Binder mutations at the interface with phosphocarrier protein NPr

The target was phosphocarrier protein NPr.

Target sequence: MTVKQTVEITNKLGMHARPAMKLFELMQGFDAEVLLRNDEGTEAEANSVIALLMLDSAKGRQIEVEATGPQEEEALAAVIALFNSGFDED

Starting binder sequence: SAQARIDRLEEEIAGIIEKAFAEFKSFAAKYAGDHRKILALANKIDAMIKVNWLEYERQVNEVEANS

Modelled complex:
């Protein structure tokens, strides 16, 4: 079973090195696998910094976040909160 | 200052990641269609980034502990 929700990228620089590393680091605290999907169909596992950067997603683009695992709901909520904070940059 | 040293460390790790990503993109374009080679490089670069991120975190913690 999985949970998913769509978020919008709100920080000025979008998905670059610092947001990708923050997302990677956040996922280390949850027993769940997280997959991100951009509006072009590109998918990235949250545990791959290169894959996250390949999403090539700017401010205003939408990302579907899918979490699977024992802590899927907690992981999804944490990821959504990180996106909504603009990755604490700006 | 401690914050200035942390800012420099952040610039350094961000630069390492951006340079690695630029090199990955160049490789992926050169070997387009060879998915196994591209995946192998992506995994190798991800491992290198993770090692560098851990060292960056260690250095930031050390600066904060000594300030």
């Amino acid at each position: 079973m999985t949970v998913k929700q769509t978020v919008e990228i709100t920080n000025k620089l979008g998905m670059h090195a610092r947001p990708a590393m923050k997302l990677f680091e956040l996922m280390q605290g949850f027993d769940a696998e997280v997959l991100l999907r951009n509006d072009e169909g590109t998918e990235a596992e949250a545990n791959s910094v290169i894959a996250l950067l390949m999403l090539d997603s700017a401010k205003g683009r939408q990302i579907e976040v899918e979490a699977t695992g024992p802590q899927e709901e907690e992981a999804l909520a944490a990821v959504i909160a990180l996106f909504n904070s603009g990755f604490d940059e700006d | 200052s401690a914050q200035a040293r942390i800012d420099r460390l952040e610039e350094e790790i961000a630069g390492i990641i951006e340079k690695a990503f630029a090199e990955f993109k160049s490789f992926a374009a050169k070997y387009a269609g060879d998915h196994r080679k591209i995946l192998a490089l992506a995994n190798k670069i991800d491992a290198m980034i993770k090692v560098n991120w851990l060292e960056y975190e260690r250095q930031v913690n050390e600066v904060e502990a000594n300030s």

All structures and binding outcomes described here were computed rather than measured.

Mutant 1. The p.Glu10Leu + p.Phe24Tyr + p.Ala42Leu variant was predicted to lose much of the starting binder's affinity. Binder Glu10 had formed a salt bridge with target Arg18, binder Phe24 had rested against target Ile50 and Met54, and binder Ala42 had grazed Ile50. The mutant could not be placed reliably on the target. Loss of the charge pair, a hydroxyl in a nonpolar patch or crowding near Ile50 could each have contributed. The starting binder remained the running best.

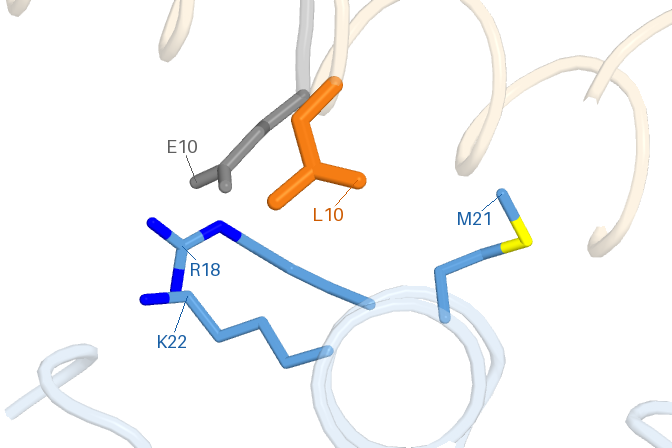
Mutation p.Glu10Leu near target Arg18, Met21 and Lys22 (blue), with the old binder laid onto the new pose, the old side chain gray and the new one orange. Only one of the repeated predictions is pictured each time, with dashes for its possible hydrogen bonds; the text counts only contacts that most of the models share.

Mutant 2. With p.Phe24Glu alone, binding was expected to be far poorer. The binder lost the ring that had covered target Ile50 and Met54, and no dependable bound arrangement emerged. This hydrophobic patch probably disfavored polar groups, particularly a carboxylate, which is costly to remove from water.

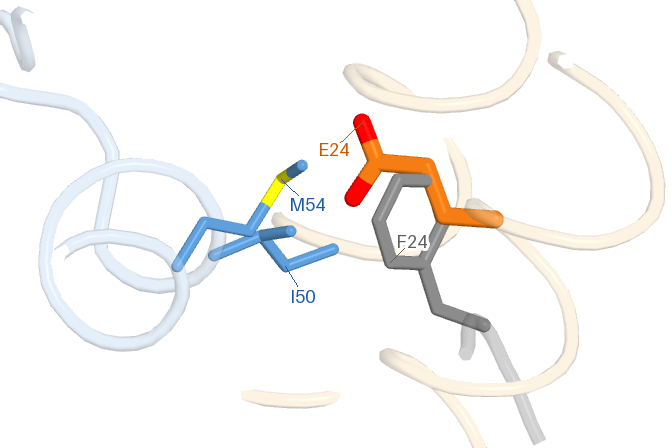
Mutation p.Phe24Glu with target Ile50 and Met54.

Mutant 3. Built from the running best, the p.Ala14Ile variant was modelled as much the stronger binder. Ala14, in the binder's first helix, had scarcely reached target Ala17, whereas isoleucine lay against Ala17, Arg18 and Met21. Binder Ile13, Phe21 and Trp53 also gained contacts with target Met21, Ile50 and Gln28, respectively. The larger nonpolar side chain apparently filled a gap, outweighing the loss of hydrogen bonds from binder Glu18 and Lys50 to the target backbone. This mutant became the running best.

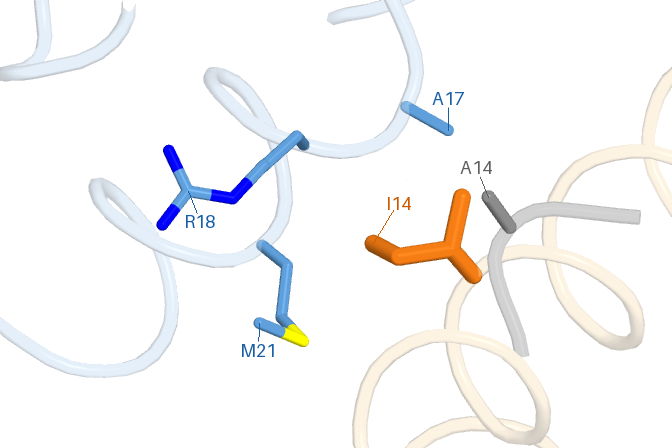
Mutation p.Ala14Ile with target Ala17, Arg18 and Met21.

Mutant 4. For this binder, p.Tyr56Phe hindered predicted binding. Tyr56, in the binder's second helix, had only brushed target Glu25, and phenylalanine made no consistent target contact. So marginal a contact did not clearly explain the decline, and tyrosine was retained.

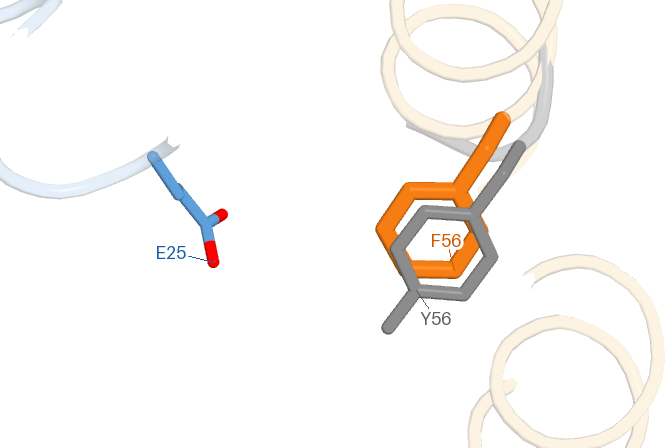
Mutation p.Tyr56Phe with target Glu25.

Mutant 5. The p.Ile13Leu + p.Ile45Leu + p.Glu57Arg variant was predicted to gain affinity. Binder Leu13 and Leu45 preserved the isoleucines' contacts with target Met21 and Ile50, respectively. Binder Glu57 had lacked a stable partner, whereas Arg57 formed a salt bridge with target Glu25. The complementary charge was a plausible cause, although its effect was not isolated. All three mutations were carried into the new running best.

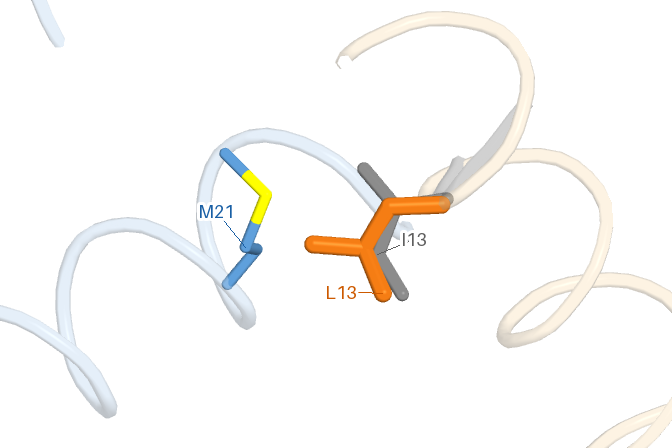
Mutation p.Ile13Leu with target Met21.

Mutant 6. When p.Glu18Tyr + p.Phe24Met + p.Arg57Asn was introduced, binding was computed to be far poorer. Binder Glu18 had made little contact, while Tyr18 lay against target Ala17 and hydrogen-bonded to its backbone and to target His16. However, binder Met24 reached only target Ile50, losing Met54, and binder Asn57 gave up the salt bridge to target Glu25. The first helix also lost some packing on target Arg18 and Met21. Together these losses seemed to outweigh the added hydrogen bonds.

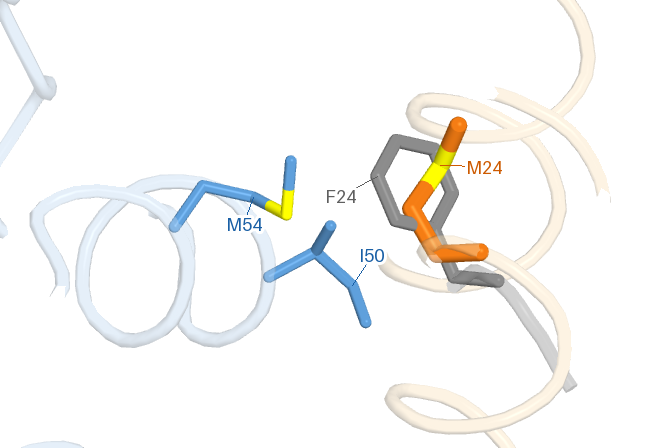
Mutation p.Phe24Met with target Ile50 and Met54.

Mutant 7. The p.Trp53Met variant, derived from the running best, was the weaker binder in the prediction. Tryptophan had spanned target Phe24, Glu25 and Gln28, and methionine kept the first two but exchanged Gln28 for Met21. Elsewhere, binder Lys50 and Tyr56 gained contacts while binder Ile14 lost some. A slender, flexible chain probably covered this face of the target helix less well than the broad indole ring.

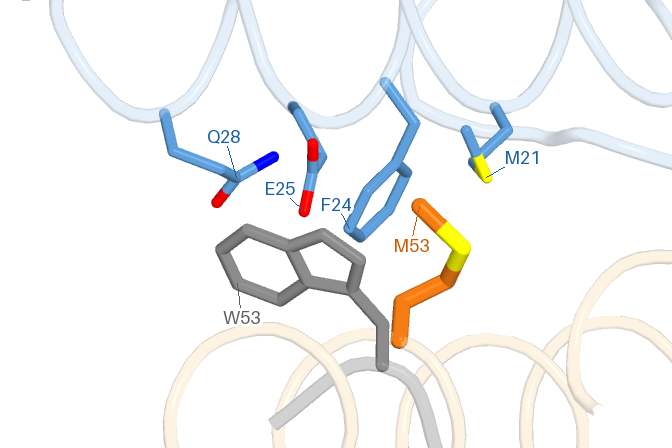
Mutation p.Trp53Met with target Met21, Phe24, Glu25 and Gln28.

Mutant 8. The combination p.Phe24Trp + p.Asp46Ser + p.Lys50Ile greatly hindered modelled binding. Binder Trp24 still met target Ile50 and Met54, and the new isoleucine, like the lysine, lay against target Phe24. Binder Asp46 had hydrogen-bonded to target Ser48 and the backbone of target Val49 and Ile50. Serine lost the bond to Val49 and the packing against Ile50. Aspartate is well suited to capping exposed backbone amides where a helix begins, so a weakened cap was one possible cause among the three mutations.

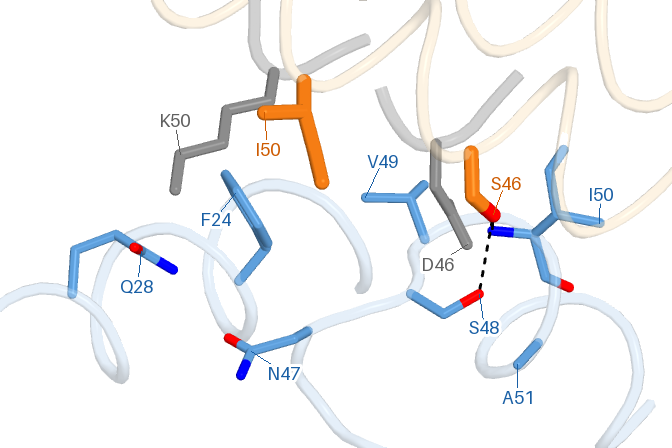
Mutations p.Asp46Ser + p.Lys50Ile with target residues including Phe24, Ser48, Val49 and Ile50.

Mutant 9. The p.Ile14Val variant was predicted to keep roughly the affinity of the running best. Valine remained against target Arg18 but lost isoleucine's packing with target Ala17 and Met21. A smaller branched side chain thus appeared sufficient here, although Ile14 stayed in the running best.

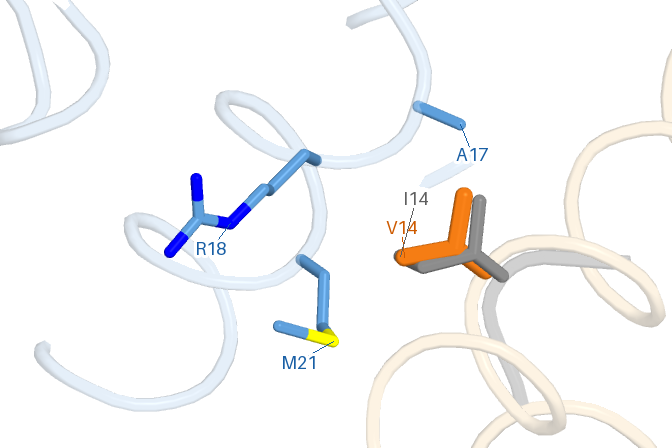
Mutation p.Ile14Val with target Ala17, Arg18 and Met21.

Mutant 10. With p.Leu13Arg + p.Lys50Tyr + p.Arg57Thr, binding was expected to be much poorer. Binder Arg13 and Tyr50 maintained the earlier contacts with target Met21 and Phe24, respectively. Binder Thr57 no longer engaged target Glu25, which paired with Arg13 instead. A salt bridge from the first helix may have been an inadequate substitute, but the largely conserved contacts left the size of the decline unexplained.

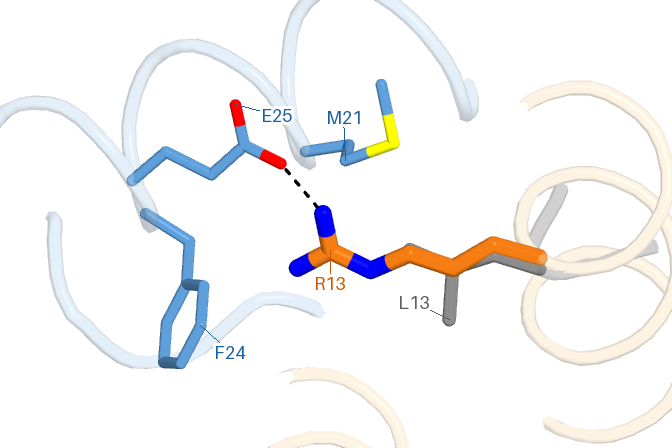
Mutation p.Leu13Arg with target Met21, Phe24 and Glu25.

Mutant 11. The p.Ile17Val variant was built from the running best and was modelled as neither stronger nor weaker. Valine, like isoleucine, sat against target Ala17 and Met21. Packing on Met21 shifted from binder Glu10 and Leu13 to binder Ile49 and Trp53, suggesting that nearby residues compensated for the smaller side chain. The mutation was not carried forward.

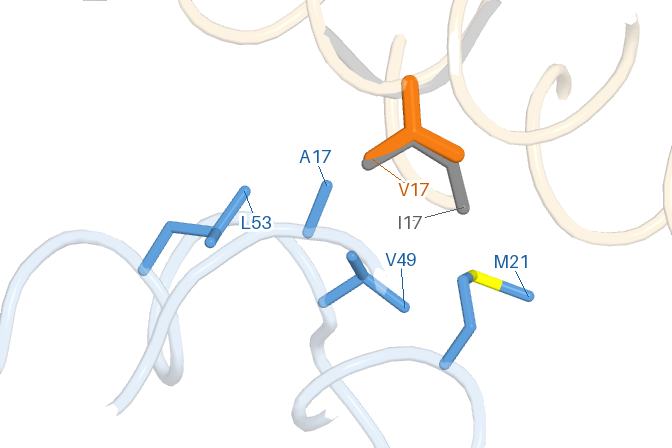
Mutation p.Ile17Val with target Ala17, Met21, Val49 and Leu53.

Mutant 12. For this binder, p.Glu18Ile + p.Phe21Trp + p.Trp53Met hindered predicted binding. Binder position 18 still only skimmed target Ala17, and binder Trp21 kept phenylalanine's contacts with target Leu53 and Met54, although binder Phe24 lost its packing with target Ile50. Binder Met53 again exchanged target Gln28 for Met21. Because p.Trp53Met had been unfavorable alone, it may have accounted for the decline.

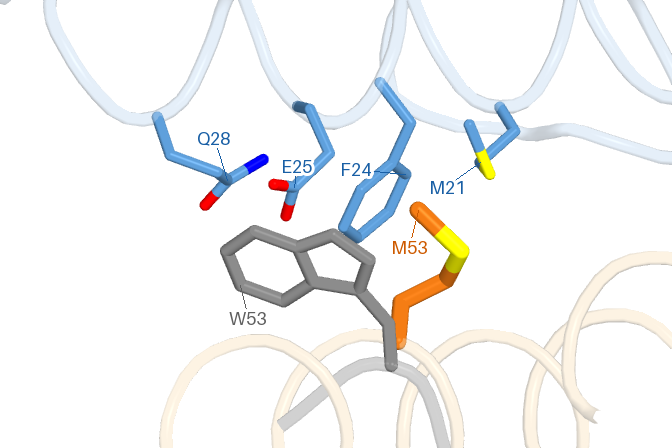
Mutation p.Trp53Met with target Met21, Phe24, Glu25 and Gln28.

Mutant 13. The p.Leu39Asp + p.Leu41Lys + p.Lys50Ala variant was computed to retain about the same affinity. Binder positions 39 and 41 had no persistent target contact before or after, which probably explained their tolerance of charge. Binder Ala50 lost most of lysine's contact with target Phe24, suggesting that this contact contributed little. The running best was unchanged.

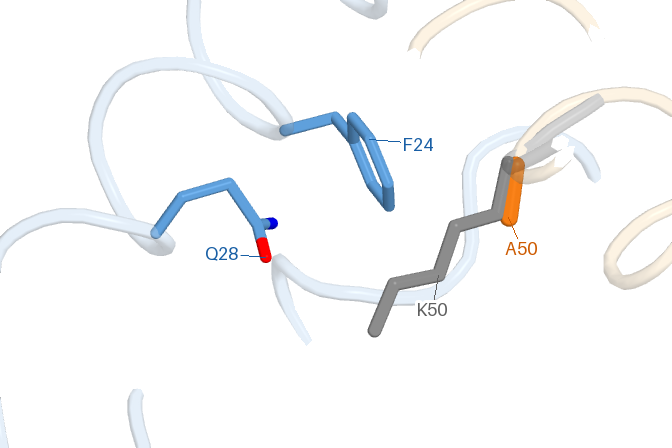
Mutation p.Lys50Ala with target Phe24 and Gln28.

Mutant 14. When p.Ile17Tyr was made, predicted binding was far poorer. Isoleucine had contacted target Ala17 and Met21, whereas tyrosine met Met21 and Val49. Binder Ile14 also lost its packing with target Ala17, while binder Glu18 gained it. Given that valine had been tolerated, the phenol ring was probably too bulky or too polar for this site.

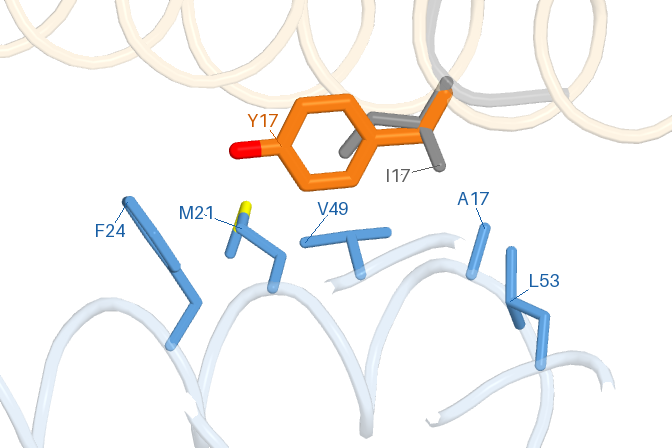
Mutation p.Ile17Tyr with target residues including Ala17, Met21 and Val49.

Mutant 15. Built from the running best, the p.Ile14Phe + p.Phe21Leu + p.Ile49Leu variant was modelled as much the weaker binder. Binder Leu21 kept the contacts with target Leu53 and Met54, and binder Leu49 those with target Val49 and Ile50. Target Met21, however, lost its packing with binder positions 10, 13 and 14, gaining only binder Trp53. The ring at position 14 may have disturbed that cluster, though altered shape at the other two positions could also have mattered.

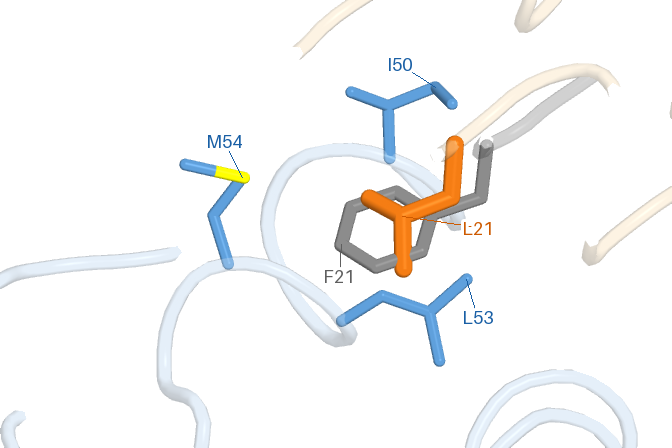
Mutation p.Phe21Leu with target Ile50, Leu53 and Met54.

Mutant 16. The combination p.Ile17Val + p.Asp46Ile + p.Arg57Pro severely hindered computed binding, and no reliable complex was obtained. Valine had been neutral alone, which pointed to the other mutations. An isoleucine side chain could not reproduce the hydrogen bonds from binder Asp46 to target Ser48, Val49 and Ile50. Proline removed the charge that had paired with target Glu25 and may also have distorted the second helix.

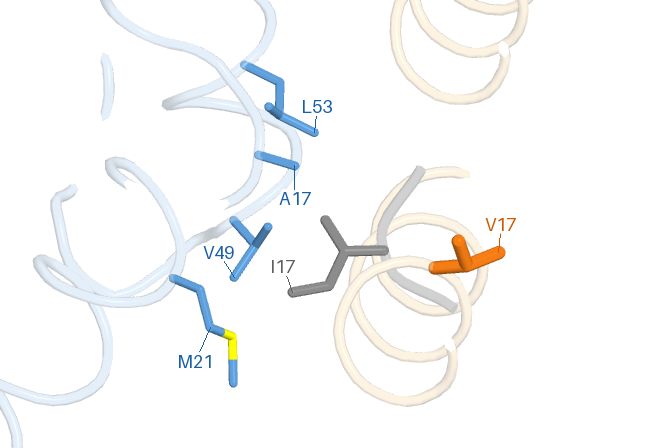
Mutation p.Ile17Val with target Ala17, Met21, Val49 and Leu53.

Mutant 17. The p.Trp53Arg variant was predicted to suffer a large loss of affinity. Arginine kept tryptophan's contacts with target Phe24 and Glu25, exchanged Gln28 for Met21, and added a salt bridge to Glu25. Binder Glu10 meanwhile lost its packing on target Met21. Taken with the methionine result, this suggested that broad aromatic coverage was worth more here than another charge pair.

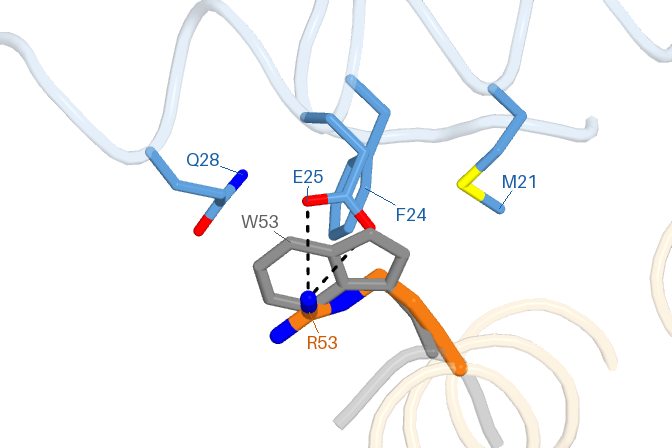
Mutation p.Trp53Arg with target Met21, Phe24, Glu25 and Gln28.

Mutant 18. With p.Leu13Glu + p.Asp46Gly + p.Ile49His, binding was expected to be far poorer. The mutant's position on the target was too uncertain to assign contacts. Polar residues replaced binder Leu13, which had touched target Met21, and binder Ile49, which had lain against target Val49 and Ile50. Glycine removed the carboxylate that had bonded to target Ser48 and the adjoining backbone. Any of these changes could have undermined the interface.

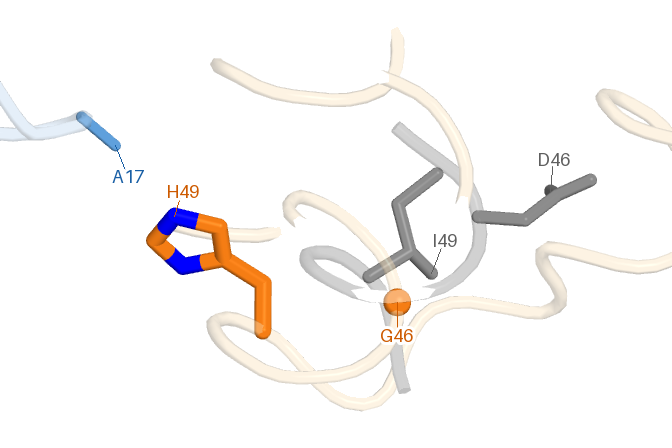
Mutations p.Asp46Gly + p.Ile49His with target Ala17, the old binder laid onto the new pose.

The best design overall was mutant 5, which carried p.Ile13Leu + p.Ala14Ile + p.Ile45Leu + p.Glu57Arg relative to the starting binder. It was predicted to bind far better than the start, and its interface was modelled with confidence.

Final binder sequence: SAQARIDRLEEELIGIIEKAFAEFKSFAAKYAGDHRKILALANKLDAMIKVNWLEYRRQVNEVEANS

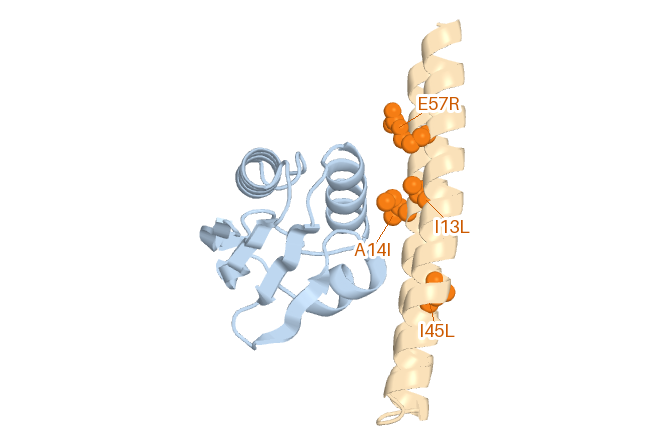
The final complex, with the target pale blue, the binder pale orange and the side chains that differ from the start as orange spheres.

The predictions favored a closely fitted hydrophobic face supported by a few polar contacts. On the binder's first helix, they favored isoleucine or valine at positions 14 and 17, facing the target surface formed by Ala17, Arg18 and Met21, with binder Leu13 alongside. Binder Phe21 and Phe24 covered target Ile50, Leu53 and Met54. On the second helix, aliphatic residues at positions 45 and 49 met the target's Val49 and Ile50 patch, and tryptophan was preferred at position 53, across target Phe24, Glu25 and Gln28. Binder Asp46 hydrogen-bonded around target Ser48, while binder Glu10 and Arg57 paired with target Arg18 and Glu25, respectively. Support for these three polar residues, and for binder positions 13, 21, 45 and 49, came only from contacts and combined mutations.

Among single changes to the binder, the predictions disfavored alanine at position 14, tyrosine at 17, glutamate at 24, methionine or arginine at 53, and phenylalanine at 56. They tolerated charge at positions 39 and 41 together with alanine at 50. Overall, they favored preserving well-fitted nonpolar side chains over trading them for additional hydrogen bonds or salt bridges.